Target, an IMS import disulfide relay-system CHCH-CHCH-like Cx9C domain-containing protein from Metakinetoplastina (possibly a single domain): MSSDSAQASNENMQLLLTKLMTDRFCAHEASDLDACIQNFVPQHIDGSYVDQSLQRRGMKKCEPYQDVARKCMSDDKKQNAIFRAAAKVPQCRQEQRVLEKCQRQHGRDCEKEALELIYCGMVHLVQRQKKAAASGAPLE

Starting minibinder, 65 residues: MTVEELDKALKELRKKVENGEMSVEEAKKELEKYIEEAKKMKDAKASLIILRMSLFLKLEAQQQQ

The largely helical target site combines nonpolar residues (Met13, Leu17, Met73, Phe83, Leu115) with polar and charged ones (Gln14, Arg70, Ser74, Asp76, Asp109, Glu111). The binder meets it mainly through helix 3. All structures, and all gains or losses in binding, are computed rather than measured. Each mutant is made from and compared with the reference, the best design so far. Edited residues belong to the binder and their contact partners to the target.

The first mutant, S54N, alters a serine that grazes target Asn10 and Gln14. Predicted binding is on par with the reference, and the edit is dropped. Asparagine makes the same marginal contacts, so this small polar swap probably adds little.

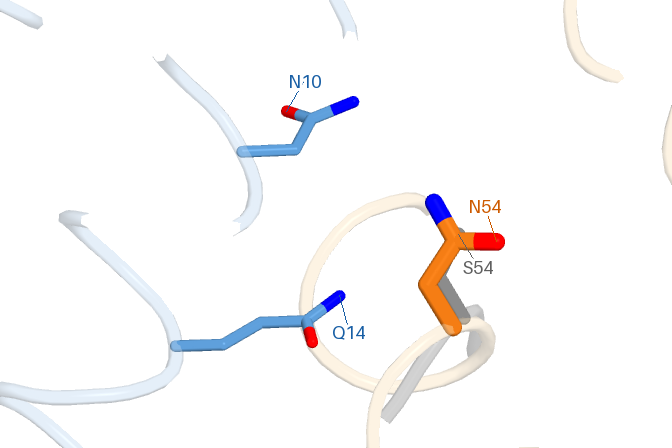
S54N beside target Asn10 and Gln14, with the old side chain gray, the new one orange and target residues blue. Here and below, any dashes link polar atoms that lie close in one sampled model; a bond that most other predictions lack is treated as absent in the text.

L55F replaces a helix 3 leucine lying against target Leu17. The mutant is predicted to outperform the reference and takes its place. Phe55 keeps Leu17 and reaches Gln14, Thr18 and Met73, while binder Leu59 gains target Ser74. The ring probably covers more of this partly nonpolar surface.

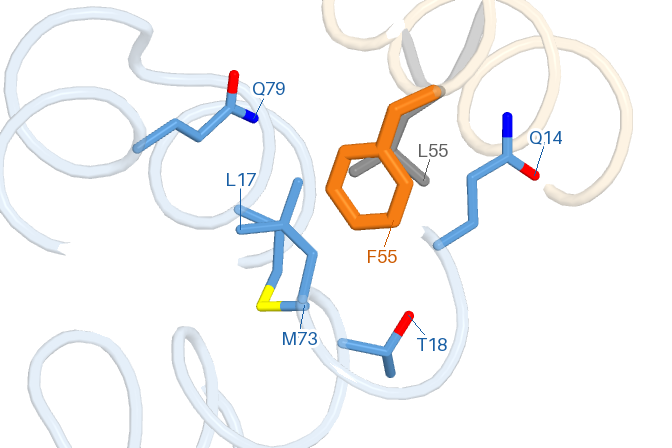
L55F with target Gln14, Leu17, Thr18 and Met73.

L51F enlarges a leucine resting on target Asn10, Met13 and Phe83. Calculations indicate that it strongly disfavors complex formation. The ring trades Asn10 for Gln14 and Leu17, and binder Ala44 and Ser47 lose target Leu115. The added bulk may lever the start of helix 3 out of position.

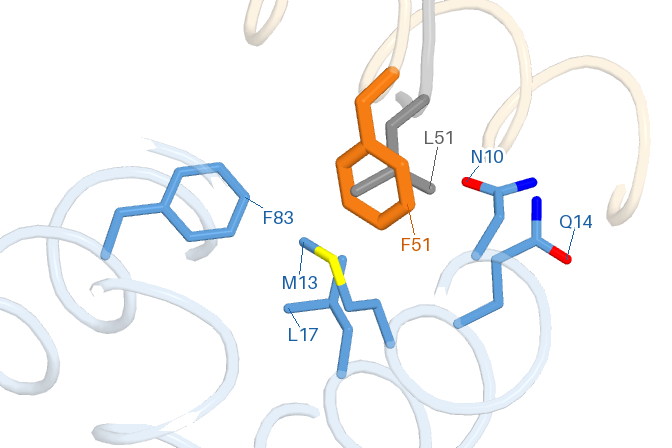
L51F with target Asn10, Met13, Gln14, Leu17 and Phe83.

The next mutant combines R14K, I35R, E36K and D43N. Arg14 packs and hydrogen-bonds with target Ser74, Asp43 skims Glu111, and Ile35 and Glu36 have no steady partner. These edits make predicted binding much weaker. Lys14 keeps only the backbone bond to Ser74 and adds a salt bridge to Asp76, while binder Ala44 and Leu48 leave target Leu115. That lost packing may matter, but no single edit can be blamed.

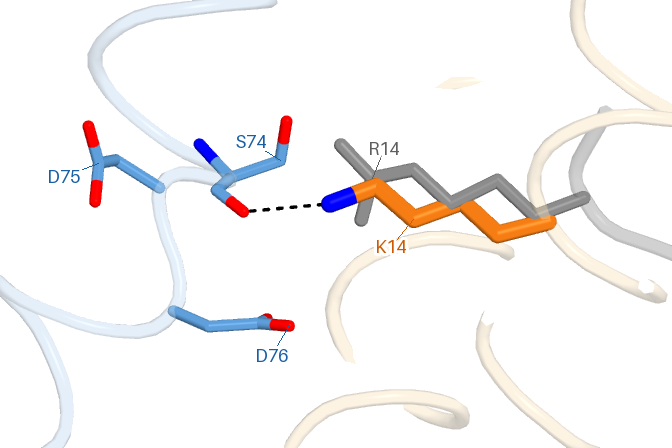
R14K with target Ser74, Asp75 and Asp76.

A44P changes an alanine at the start of helix 3 that touches target Glu111 and Leu115. This mutant is expected to be less able to bind. Proline retains Glu111 but exchanges Leu115 for Ala114, suggesting that its ring fits here less well than a methyl group.

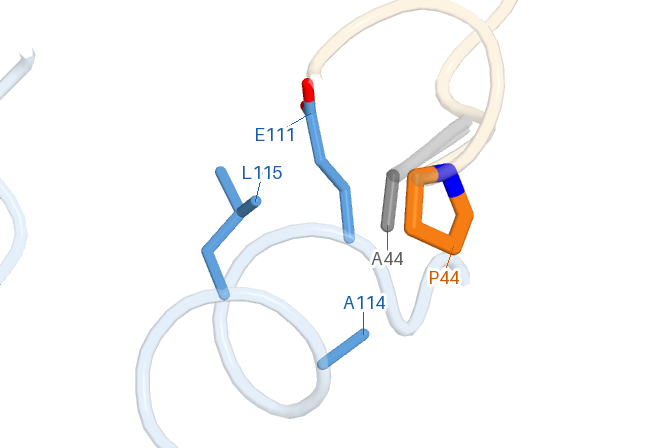
A44P with target Glu111, Ala114 and Leu115.

S47D, L48M, K58E and Q63Y come together. Ser47 engages target Glu111 and Leu115, Leu48 contacts Phe83 and Leu115, Lys58 brushes Gln14, and Gln63 lies on Gln66 and hydrogen-bonds to Asp67 and Arg70. With these edits, predicted affinity falls sharply. No reliable complex emerges. Repulsion between binder Asp47 and target Glu111 is one plausible cause, though it is not tested alone.

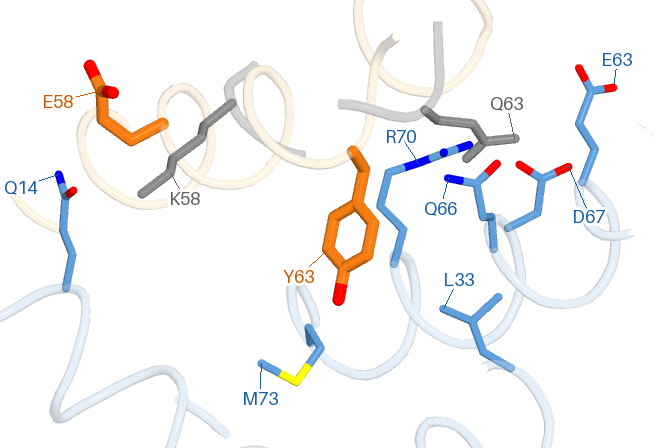
Q63Y and K58E with target Gln14, Gln66, Asp67 and Arg70.

E60I replaces a glutamate that packs against target Arg70 and forms a salt bridge with it. Modelled binding matches that of the reference, which is retained. Ile60 still lies on Arg70, so nonpolar contact with the arginine chain may be enough here.

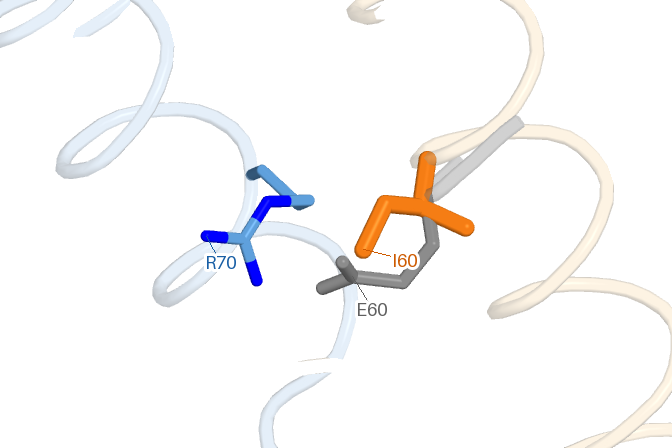
E60I with target Arg70.

R14L, K42G, L48F and L51I alter the residues facing, respectively, target Ser74, Asp109, Phe83 with Leu115, and Asn10 with Met13 and Phe83. The mutant is predicted to underperform the reference by a wide margin. Its placement is uncertain, and with polar and nonpolar contacts edited together, the cause cannot be assigned.

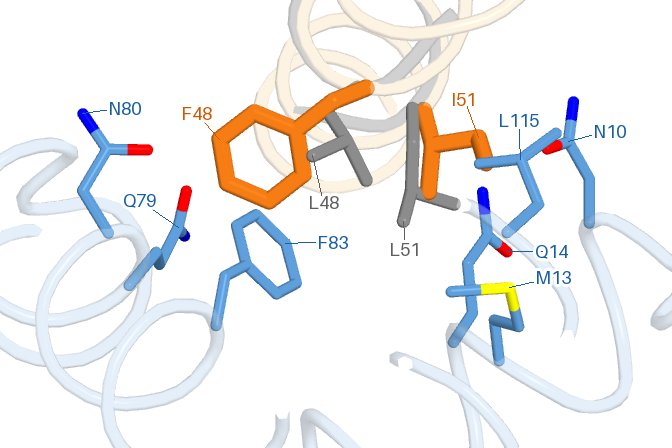
L51I and L48F, laid onto the reference pose, with target Met13, Phe83 and Leu115.

S47R, S54H, F55V and E60I all fall on helix 3. Ser47 hydrogen-bonds to target Glu111 and touches Leu115, Ser54 grazes Asn10 and Gln14, Phe55 spans Gln14, Leu17, Thr18 and Met73, and Glu60 pairs with Arg70. Calculations indicate that the set favors complex formation, and the mutant becomes the reference.

Arg47 forms a salt bridge with Glu111 while lying on Leu115, His54 and Val55 both meet Gln14, and Ile60 rests on Arg70. Elsewhere, binder Glu18 now pairs with target Arg70, Phe56 reaches Ser74, and Asp7 approaches the like-charged Asp76. The new salt bridges may outweigh the loss of the ring at 55. Only E60I has been tried alone, with a neutral prediction, so no one edit earns the credit.

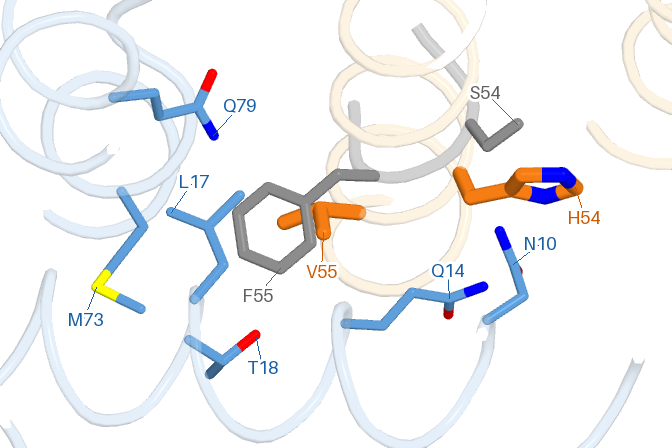
F55V and S54H with target Asn10, Gln14, Leu17, Thr18 and Met73.

In the mutant with E18K, A38V, L59F and I60S, the outgoing Glu18 and Ile60 engage target Arg70, Ala38 skims Glu111, and Leu59 lies on Met73. Computed binding is far weaker. Phe59 spreads to Thr18, Gln66 and Arg70, but Lys18 and Ser60 only brush Arg70, and binder Arg14 releases target Ser74. Placing a positive charge near Arg70 may contribute, although the edits cannot be separated.

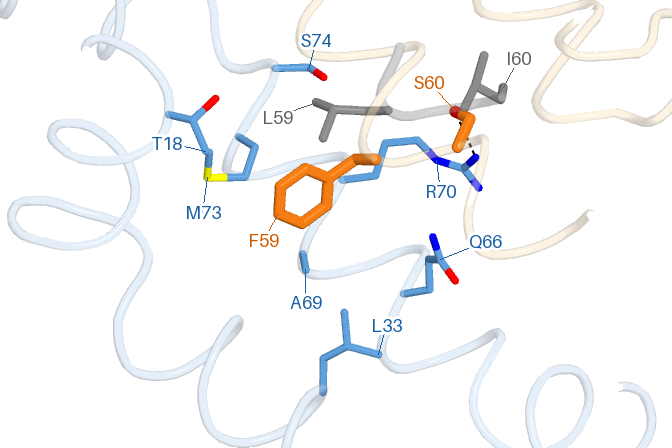
L59F and I60S with target Thr18, Gln66, Arg70 and Met73.

K42T shortens a loop lysine that lies against target Asp109. The mutant is expected to be far less able to bind. It yields no dependable pose, perhaps because threonine lacks the reach and positive charge that suit this acidic edge.

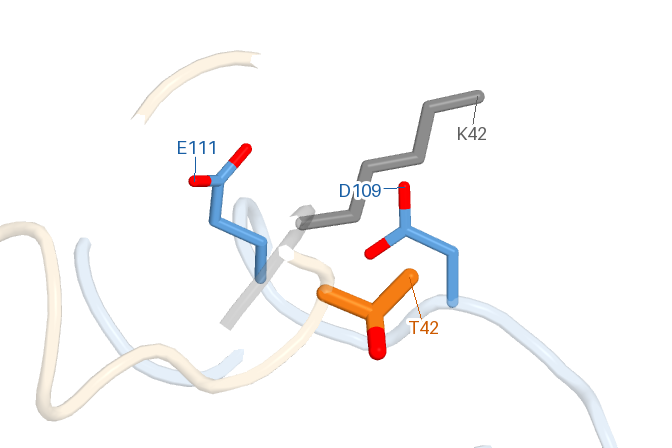
K42T, laid onto the reference pose, with target Asp109 and Glu111.

D43G, L51M, R52K and F56Y follow. Asp43 grazes target Glu111, Leu51 sits among Met13, Gln14, Leu17 and Phe83, Arg52 contacts Asp76, Gln79 and Phe83 and hydrogen-bonds to Asn80, and Phe56 touches Ser74. Affinity is predicted to drop steeply. The complex is not modelled with confidence. Lysine may be unable to reproduce the broad contacts of Arg52, but the other edits could equally be responsible.

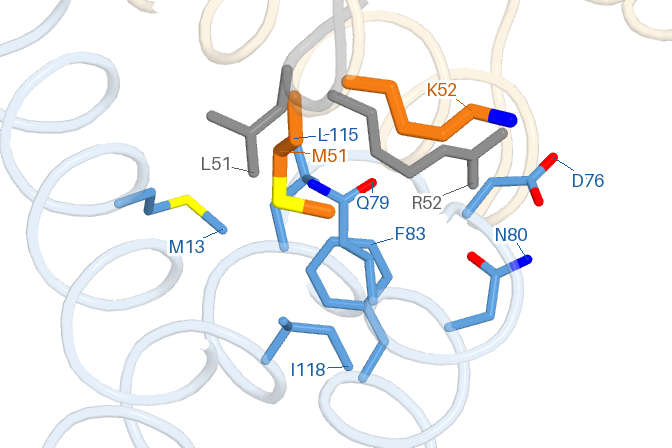
L51M and R52K, laid onto the reference pose, with target Met13, Asp76, Gln79, Asn80 and Phe83.

L51I alone swaps the leucine amid target Met13, Gln14, Leu17 and Phe83 for its isomer. Predicted binding is far worse than that of the reference, and no settled pose appears. Isoleucine branches nearer the backbone, so this result and L51F together suggest that the pocket selects for shape as well as hydrophobicity.

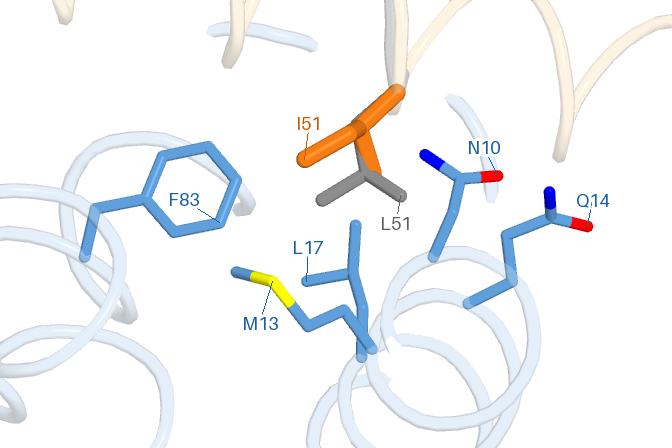
L51I, laid onto the reference pose, with target Met13, Gln14, Leu17 and Phe83.

A44R, L51A, V55N and F56Y change the side chains on target Leu115, the pocket around Met13 and Phe83, Gln14, and Ser74, respectively. In the calculations this mutant falls far short of the reference. It has no trustworthy placement. Emptying the pocket at 51 and crowding position 44 are both credible causes.

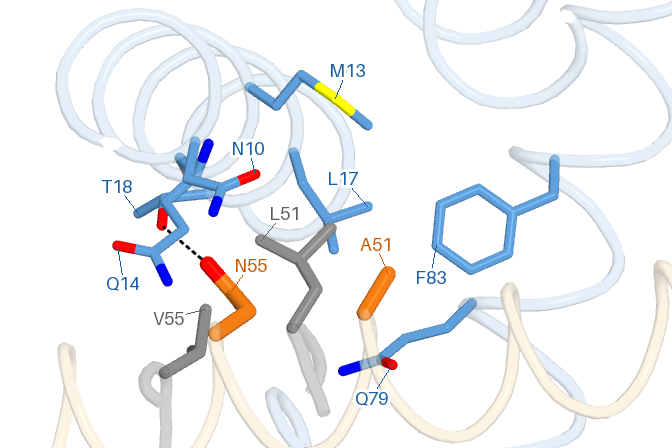
V55N and L51A with target Met13, Gln14, Leu17 and Phe83.

A44N puts an amide in place of the methyl group touching target Leu115. It is computed to disfavor complex formation strongly, even though Asn44 keeps Leu115 and adds Glu111 and Ala114. As with proline, a larger residue may fit poorly, and partly burying an amide could add to the cost.

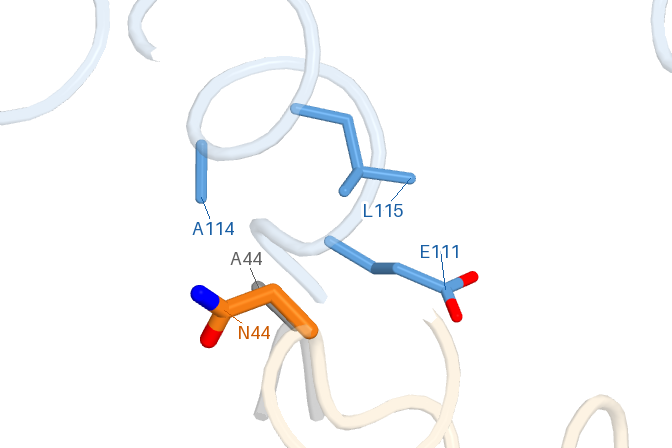
A44N with target Glu111, Ala114 and Leu115.

L48F enlarges the leucine between target Phe83 and Leu115. The edit makes modelled binding much weaker. Phe48 keeps both partners and reaches Ile118, but binder Ala44 loses target Leu115, suggesting that the ring wedges the surfaces apart.

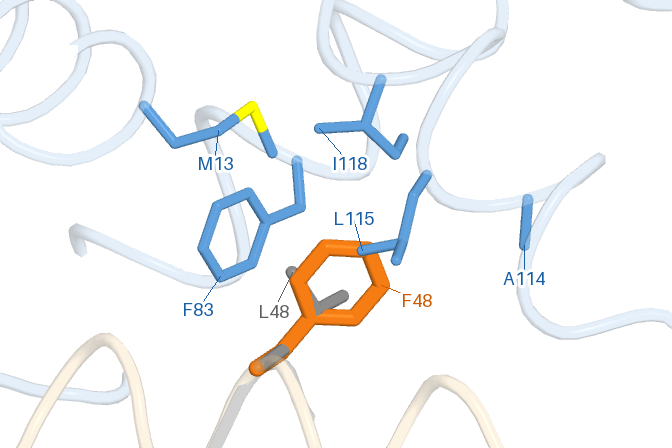
L48F with target Phe83, Leu115 and Ile118.

E18I replaces the helix 1 glutamate paired with target Arg70. The mutant is expected to be much less able to bind, and its position on the target is unresolved. With binder position 60 already uncharged, Glu18 may provide the countercharge that Arg70 needs.

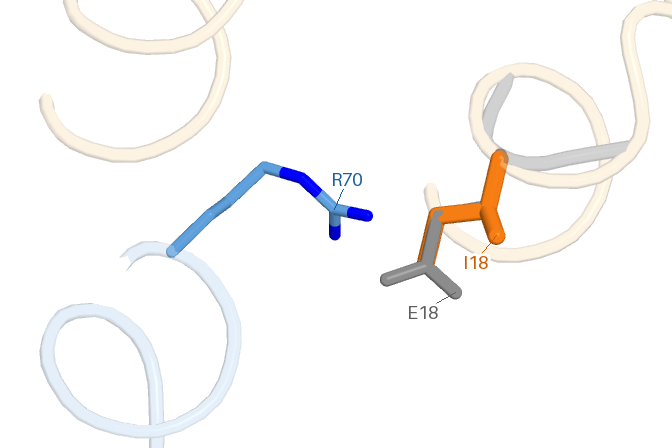
E18I, laid onto the reference pose, with target Arg70.

The best design carries S47R, S54H, L55V and E60I relative to the start, and has far better predicted binding and a confidently modelled interface: MTVEELDKALKELRKKVENGEMSVEEAKKELEKYIEEAKKMKDAKARLIILRMHVFLKLIAQQQQ

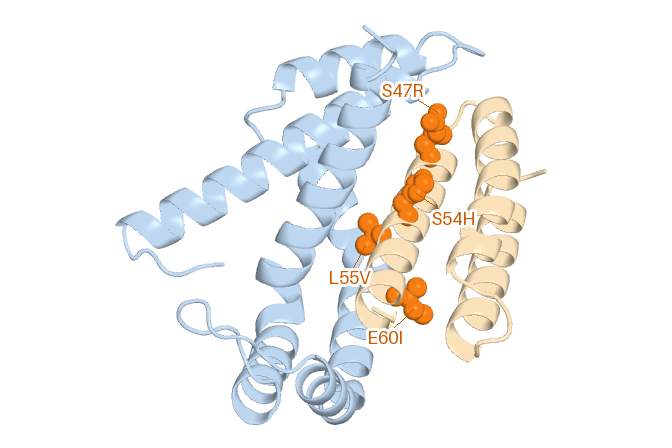
The final complex, with the target pale blue, the binder pale orange and side chains that differ from the start as orange spheres.

The predictions favor a closely fitted nonpolar center on helix 3: leucine at 51 against target Met13, Leu17 and Phe83, leucine at 48 against Phe83 and Leu115, and a small alanine at 44. Around it they favor complementary charges, with binder Lys42 near target Asp109 and an acid at 18 for Arg70. Binder Arg47 on target Glu111, Arg14 on Ser74, Arg52 by Asn80 and Phe83, and His54 on Gln14 also feature in the best design, though none is tested alone. Position 60 accepts glutamate or isoleucine, and 55 accepts phenylalanine or, with accompanying edits, valine. The predictions argue against rings at 48 or 51, isoleucine at 51, larger residues at 44, and removing the charge at 18 or 42.